# Nanobody mutations against a bacterial Amphi-Trp domain-containing protein

The target was a bacterial Amphi-Trp domain-containing protein.

Target sequence: MTPERWETIKQSVKKQFKVEEEGAEDLLVETGEGSVKQGEAEFVIFESPLGRLKLQLQKKPKLEEKKFHYSHQQGKGARVEYKFSEDEIVLTFKAYKWDDAQDEWKEMDADKFSNF

Starting nanobody, numbered sequentially along the chain: EVQLVESGGGVVQPGGSLRLSCAASGSSVSDNVMAWYRQAPGKQRELVALIILDLSFNSADSVKGRFTISRVNAKDTVYLQMNSLRPEDTALYYCYMFRYAGGRTTDYWGQGTLVTVSS

Backbone model:
Amino acid sequence: MTPERWETIKQSVKKQFKVEEEGAEDLLVETGEGSVKQGEAEFVIFESPLGRLKLQLQKKPKLEEKKFHYSHQQGKGARVEYKFSEDEIVLTFKAYKWDDAQDEWKEMDADKFSNF
Amino acid sequence: EVQLVESGGGVVQPGGSLRLSCAASGSSVSDNVMAWYRQAPGKQRELVALIILDLSFNSADSVKGRFTISRVNAKDTVYLQMNSLRPEDTALYYCYMFRYAGGRTTDYWGQGTLVTVSS
């Protein structure tokens, strides 16, 4: 997914659907040291024949290192540290459908693998 | 005046394949949601596959991995490739277009093409 492709998708959504909301949001990940901003995302929410959909472009720094800190001391568990690139960004496209029964977004499988 | 005309239905043995076609006129397939629905005797019409924003989806678990929707914009035509057909796939298959324009939604249906899976 490229930024240019994403802009084309957003314009197509606005042309073809009633847009409910669009914007940007932070991506947070829980760590041993609390909640940390993993990156940012742009999104658009709209009504479709499939129901309420959310498309999202996630912009996250590349994970450079995942450190495991093992303890041999009794009563202490392993902890994990993440090191992210300051200058390399990974773009990930996500699609979600609103699940009325569970009041939450459910990730959709898209593409020719035809997963629903 | 949008018109949707399905073709490619017929009788096929279990395990066989068919390719359905839907020719659209009066509006472009490229700027609208296109889908295939099916209705078996005594059952409700169900979504089979859909293209939205150049993304394709299968809605029913029963067709997962066996059916593929595609479109050729230059021909204003949508296809449903059906592989590994089973008797329970026997149904009338409908082409569908969803159009949102001028703050209004419109649903367009074809007349259907019959698929029969039987030995």
């Amino acid at each position: 997914m490229t930024p240019e492709r994403w802009e084309t998708i957003k314009q197509s959504v606005k042309k073809q659907f009633k847009v409910e909301e669009e914007g940007a949001e932070d991506l947070l990940v829980e760590t041993g040291e609390g909640s940390v901003k993993q990156g940012e995302a742009e999104f658009v929410i709209f009504e479709s024949p499939l129901g309420r959909l959310k498309l999202q472009l996630q912009k996250k720094p590349k994970l450079e290192e995942k450190k495991f800190h093992y303890s041999h001391q009794q009563g202490k568990g392993a902890r994990v540290e993440y090191k992210f690139s300051e200058d390399e960004i990974v773009l990930t496209f996500k699609a979600y459908k609103w699940d009325d029964a569970q009041d939450e977004w459910k990730e959709m499988d898209a593409d020719k693998f035809s997963n629903f | 005046e949008v018109q949707l005309v399905e073709s490619g239905g017929g009788v096929v043995q279990p395990g066989g394949s068919l390719r359905l076609s839907c020719a659209a006129s009066g509006s472009s397939v490229s700027d609208n949601v296109m889908a295939w629905y099916r209705q078996a005797p005594g059952k409700q019409r169900e979504l089979v596959a859909l293209i939205i924003l150049d993304l394709s989806f299968n809605s029913a678990d029963s067709v997962k991995g066996r059916f593929t929707i595609s479109r050729v914009n230059a021909k204003d035509t949508v296809y449903l490739q059906m592989n590994s057909l089973r008797p329970e796939d026997t149904a009338l298959y409908y082409c569908y277009m969803f159009r949102y324009a001028g703050g209004r939604t419109t649903d367009y249906w074809g007349q259907g093409t019959l698929v029969t899976v039987s030995s």

All structures and binding outcomes were computed by a model rather than measured.

## Trial 1: L53->N, S56->L

In the binder's CDR2, L53 packed against target S12, V13 and F17, while S56 shared a backbone hydrogen bond with target D111. What these mutations produced was weaker predicted binding than the starting design, which remained the running best. The variant had no reliable placement, leaving the cause unclear.

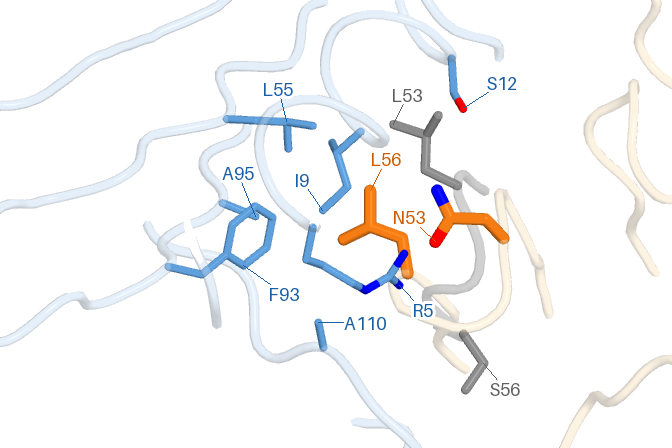
L53->N and S56->L near target S12, F93 and A110, with old side chains gray, new ones orange and target residues blue. Only one of the repeated predictions is pictured each time, with dashes for its possible hydrogen bonds; some don't hold up in repeat predictions, and the text doesn't count them.

## Trial 2: S30->L, V33->Q, L53->N

In CDR1, S30 grazed target Q16 and V33 lay against target F17 and P49; L53 contacted target S12, V13 and F17. Predicted binding was greatly diminished by these mutations. The model could not settle on an arrangement, perhaps because two hydrophobic contact residues had turned polar together.

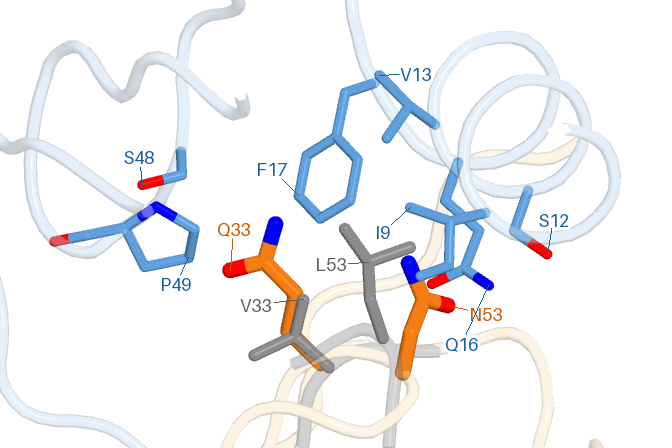
L53->N and V33->Q near target V13, F17 and P49.

## Trial 3: D31->E, L53->N, F98->Q

D31 formed a salt bridge with target K15, L53 rested on target S12, V13 and F17, and CDR3's F98 covered target F17 and P49. My read on the prediction was a gain in affinity, making this the running best.

The binder shifted. E31 only brushed target Q16, Q98 retained target P49, and N53 hydrogen-bonded to target S12 and Q16. Binder I52 and L55 reached target F116 and N115, respectively. Asparagine's amide plausibly suited the polar helix residues, but it had also appeared in both earlier losses, so any benefit seemed to depend on context.

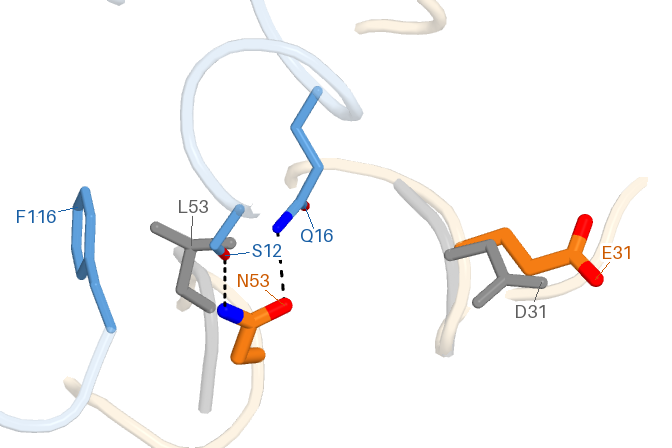
L53->N and D31->E with target S12, Q16 and F116.

## Trial 4: L50->V

Binder L50, in CDR2, sat against target P49 and L50. This mutation was a predicted gain for binding and joined the running best. V50 kept both partners, while Q98 lost its packing on target P49. The contacts did not explain the gain, though a shorter hydrophobic side chain may have fitted this loop more comfortably.

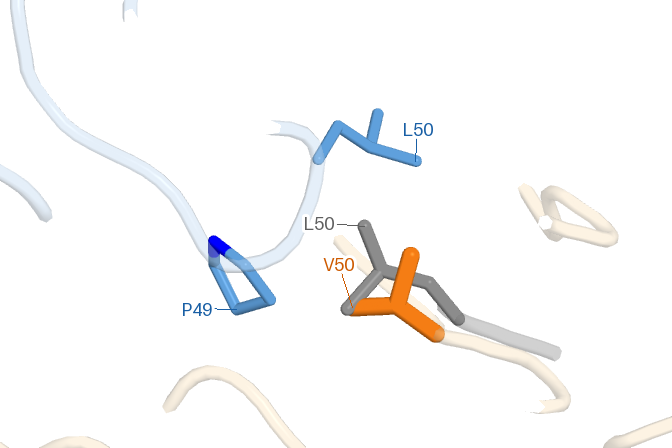
L50->V beside target P49 and L50.

## Trial 5: V33->Q

V33 packed against target F17 and P49. What glutamine produced was much weaker predicted binding. Q33 kept those contacts and added a hydrogen bond to target Q16, but N53 lost its bond to target S12, and framework L47 left target P49. The longer, polar side chain probably disturbed its neighbours more than the new bond repaid.

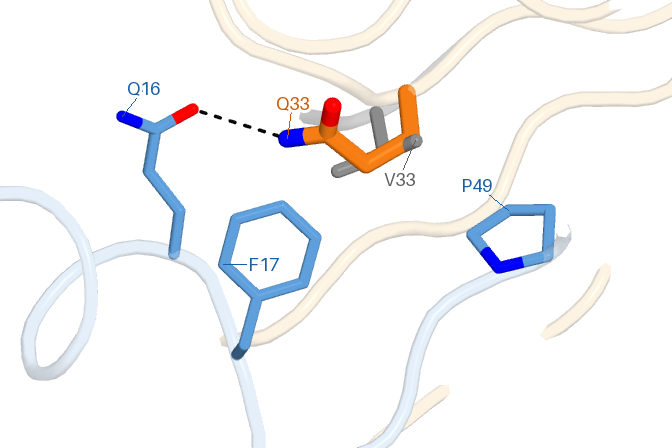
V33->Q with target Q16, F17 and P49.

## Trial 6: E31->D, V50->L, N53->L

E31 skimmed target Q16, V50 touched target P49 and L50, and N53 hydrogen-bonded to target S12 and Q16. Modelled binding was diminished by these reversions.

In a shifted pose, D31 made a backbone hydrogen bond to target Q16, binder L50 kept valine's partners, and L53 packed on target S12 and V13. Binder K64 gained a salt bridge with target D109. Undoing trial 4 and losing N53's bonds may both have contributed.

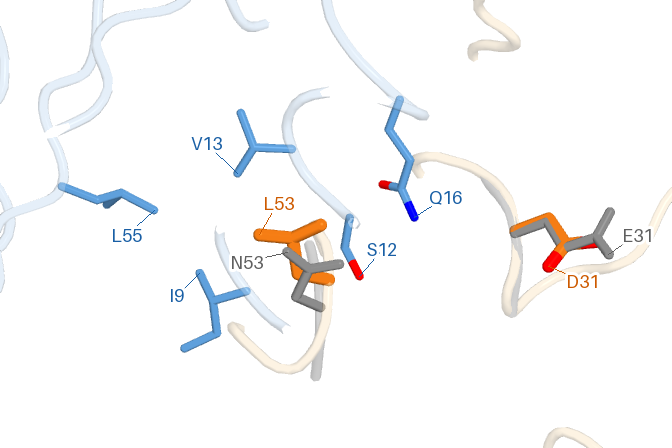
N53->L and E31->D near target S12, V13 and Q16.

## Trial 7: V33->I, L55->Y, Y100->I

V33 contacted target F17 and P49, binder L55 met target N115 and F116, and CDR3's Y100 lay along target Q16, F17 and K18. I read the prediction as a large loss in affinity. No dependable complex emerged. Crowding at 33 or 55, or removal of the ring at 100, could have been responsible.

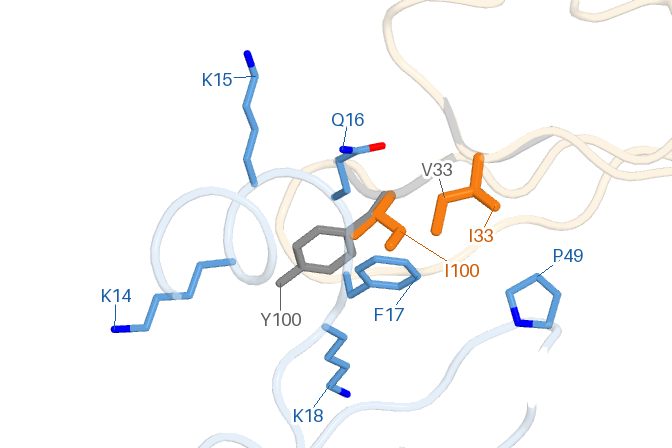
Y100->I and V33->I near target F17, K18 and P49.

## Trial 8: F57->L

CDR2's F57 packed among target L50, K112, F113 and F116. This mutation alone was a large predicted loss for binding, and the binder's position became uncertain. Leucine is also hydrophobic, so this largely nonpolar patch probably needed the size and flat shape of the phenyl ring.

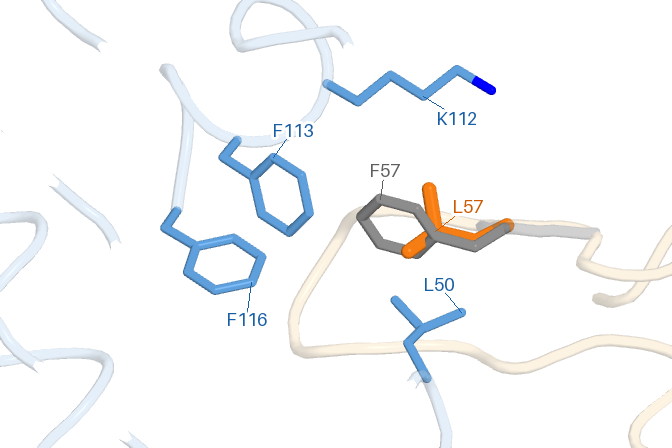
F57->L near target L50, K112, F113 and F116.

## Trial 9: D54->E, S56->P

Neither CDR2 residue had a steady target contact in the running best. What the pair produced was much tighter predicted binding, and both mutations were carried forward.

The pose moved. E54 formed a salt bridge with target R5 and lay along target T8, I9 and S12, while P56 packed on target F113 and F116. N53's bonds to target S12 and Q16 became backbone hydrogen bonds. Glutamate's extra methylene probably provided reach, and proline may have stiffened the loop while offering a nonpolar face. Their separate contributions were unresolved.

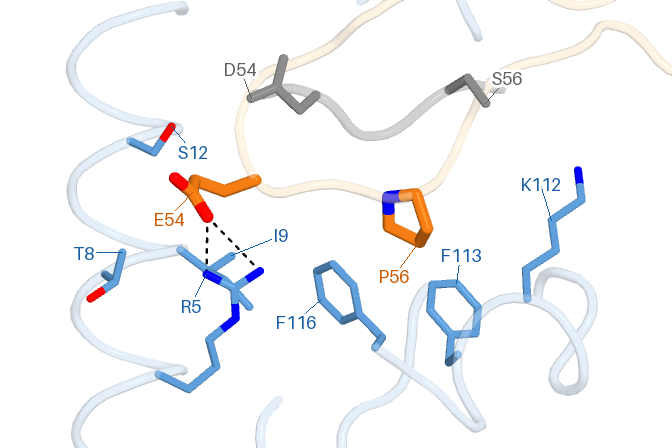
D54->E and S56->P with target R5, I9, F113 and F116.

## Trial 10: V50->G, E54->M, F57->Y

V50 touched target P49 and L50, E54 paired with target R5, and F57 now nestled among target L50, L53, L55, A95, M108 and F113. Predicted binding was sharply diminished by these mutations, with no trustworthy pose. Removing a side chain, neutralizing a charge and placing a hydroxyl in a hydrophobic pocket were all plausible costs.

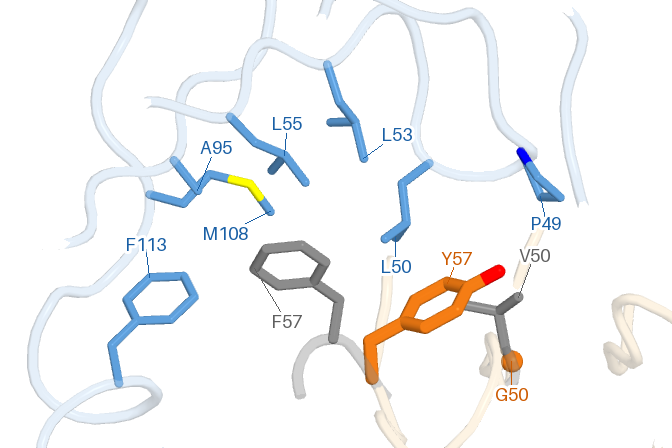
F57->Y and V50->G near target P49, L50, M108 and F113.

## Trial 11: N53->L, E54->D

N53 made backbone hydrogen bonds with target S12 and Q16, and E54 bridged to target R5. My reading of the model was a loss in affinity.

The binder repositioned, with L53 packing on target S12 and V13 and retaining the Q16 backbone bond. D54 had no lasting contact, and P56 left target F113 and F116. Aspartate was perhaps too short to reach the arginine, though leucine may have shared the blame.

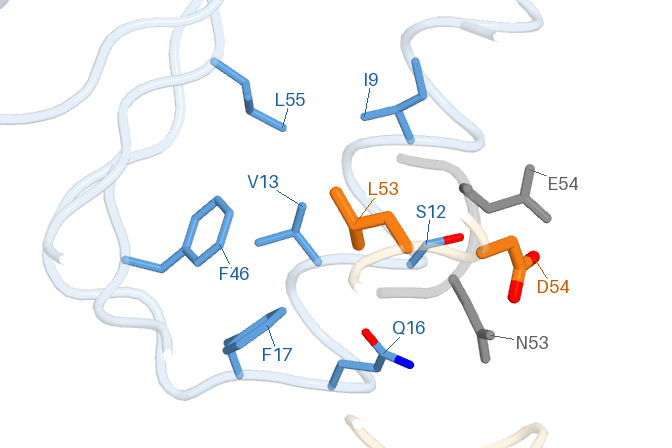
N53->L and E54->D near target I9, S12, V13 and Q16.

## Trial 12: P56->A, Q98->L, Y100->F

P56 rested on target F113 and F116, Q98 lightly touched target Q16, F17 and P49, and Y100 lined target Q16, F17 and K18. The combination was a large predicted loss for binding. Without a credible pose, I could not separate the loss of proline's rigidity from the loss of polar groups in CDR3.

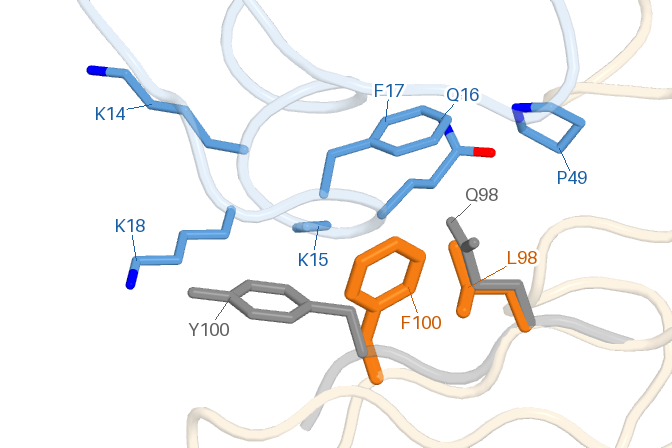
Y100->F and Q98->L near target Q16, F17, K18 and P49.

## Trial 13: V50->L, Y100->L

V50 met target P49 and L50, while Y100 spanned target Q16, F17 and K18. What these mutations produced was far weaker predicted binding.

Binder L50 held only target L50, and L100 contacted target K15 and Q16, abandoning F17 and K18. V33 also lost target P49. The ring at 100 probably supplied coverage that leucine could not, although leucine at 50 had already looked less favorable.

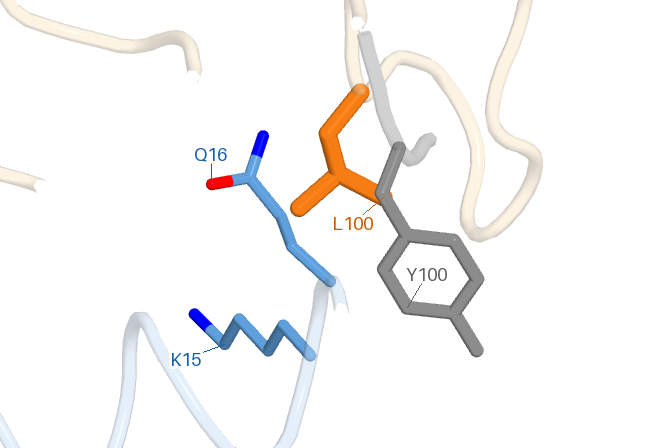
Y100->L with target K15 and Q16.

## Trial 14: I52->S, Q98->V

CDR2's I52 packed on target F17, and Q98 grazed target Q16, F17 and P49. Computed binding was greatly diminished by the pair, and the docking was uncertain. Small, polar serine may have left target F17 poorly covered, but valine's effect was not isolated.

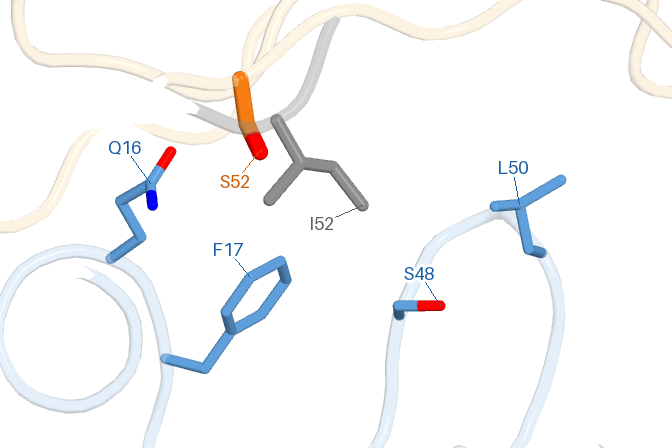
I52->S near target Q16, F17 and L50.

## Trial 15: N53->L, Y100->F

N53 had backbone hydrogen bonds to target S12 and Q16, and Y100 lay against target Q16, F17 and K18. I read this prediction as a loss in affinity.

F100 preserved tyrosine's packing partners. L53 packed on target S12 and V13 without those hydrogen bonds, and E54 lost its salt bridge to target R5. This pointed toward disruption of CDR2, without excluding a role for tyrosine's hydroxyl.

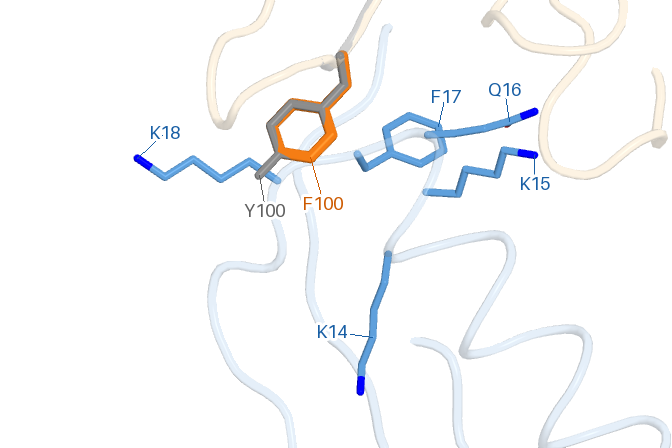
Y100->F with target Q16, F17 and K18.

## Trial 16: P56->I, Y100->D

P56 contacted target F113 and F116, and Y100 covered target Q16, F17 and K18. These mutations were a large predicted loss for binding. No convincing arrangement remained, possibly because the loop lost its constraint and a short carboxylate could not cover target F17.

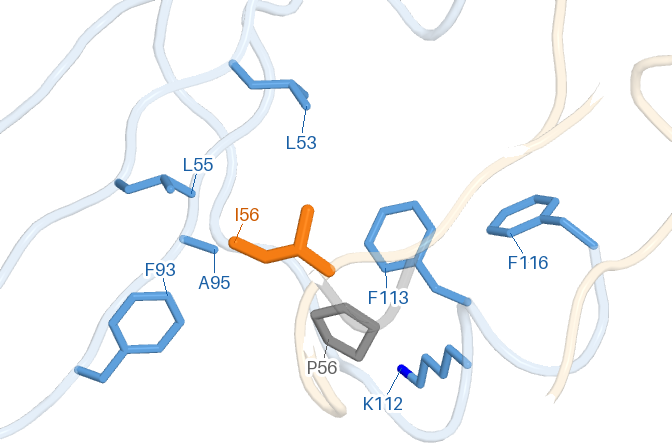
P56->I near target F93, F113 and F116.

## Trial 17: V50->F, S59->Y, Q98->F

V50 packed on target P49 and L50, CDR2's S59 brushed target K112, and Q98 skimmed target Q16, F17 and P49. What these mutations produced was much weaker predicted binding, with no reliable placement. The added rings may have crowded the interface, consistent with the earlier preference for valine at 50.

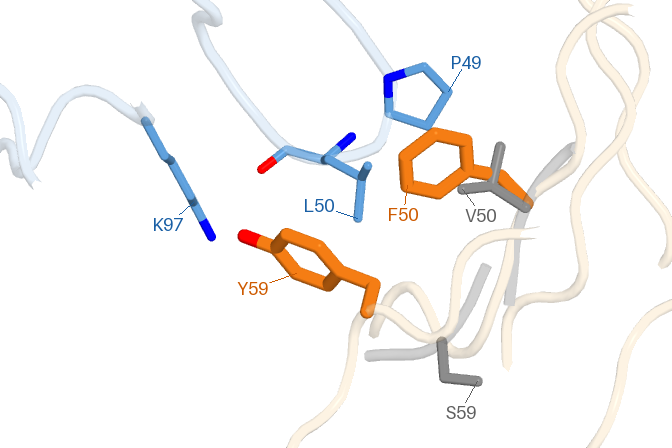
V50->F and S59->Y near target P49, L50 and K97.

## The final design

The overall best came from trial 9 and carried D31->E, L50->V, L53->N, D54->E, S56->P and F98->Q. Its predicted binding was far better than the start's, and its interface was modelled with confidence.

Final sequence: EVQLVESGGGVVQPGGSLRLSCAASGSSVSENVMAWYRQAPGKQRELVAVIINELPFNSADSVKGRFTISRVNAKDTVYLQMNSLRPEDTALYYCYMQRYAGGRTTDYWGQGTLVTVSS

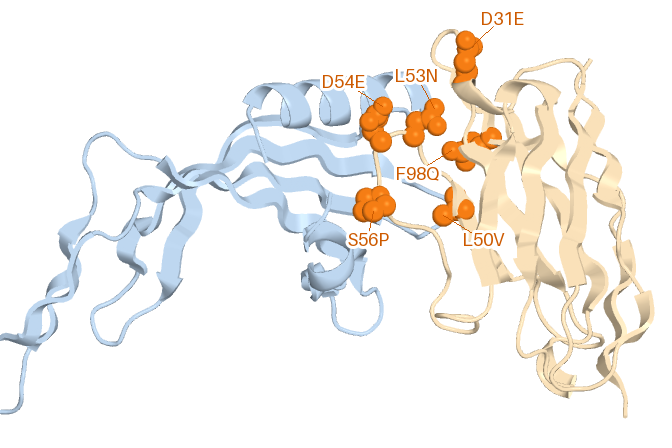
The final complex, with the target pale blue, the binder pale orange and side chains differing from the start as orange spheres.

## What the target wanted

The predictions favored compact hydrophobic side chains around target F17, P49 and L50: binder V33 and V50, supported by L47 and I52. They also favored phenylalanine at binder 57, in the pocket including target L53, L55, M108 and F113. Grouped mutations supported a long acidic E54 reaching target R5, a polar N53 beside target S12 and Q16, a rigid P56 against target F113 and F116, and an aromatic Y100 along target Q16 to K18.

The clearest things to avoid were glutamine at 33, leucine at 57 and extra bulk at 50. Restoring leucine at 53, shortening or neutralizing E54, and replacing P56 or Y100 always accompanied predicted losses, though none was tested alone.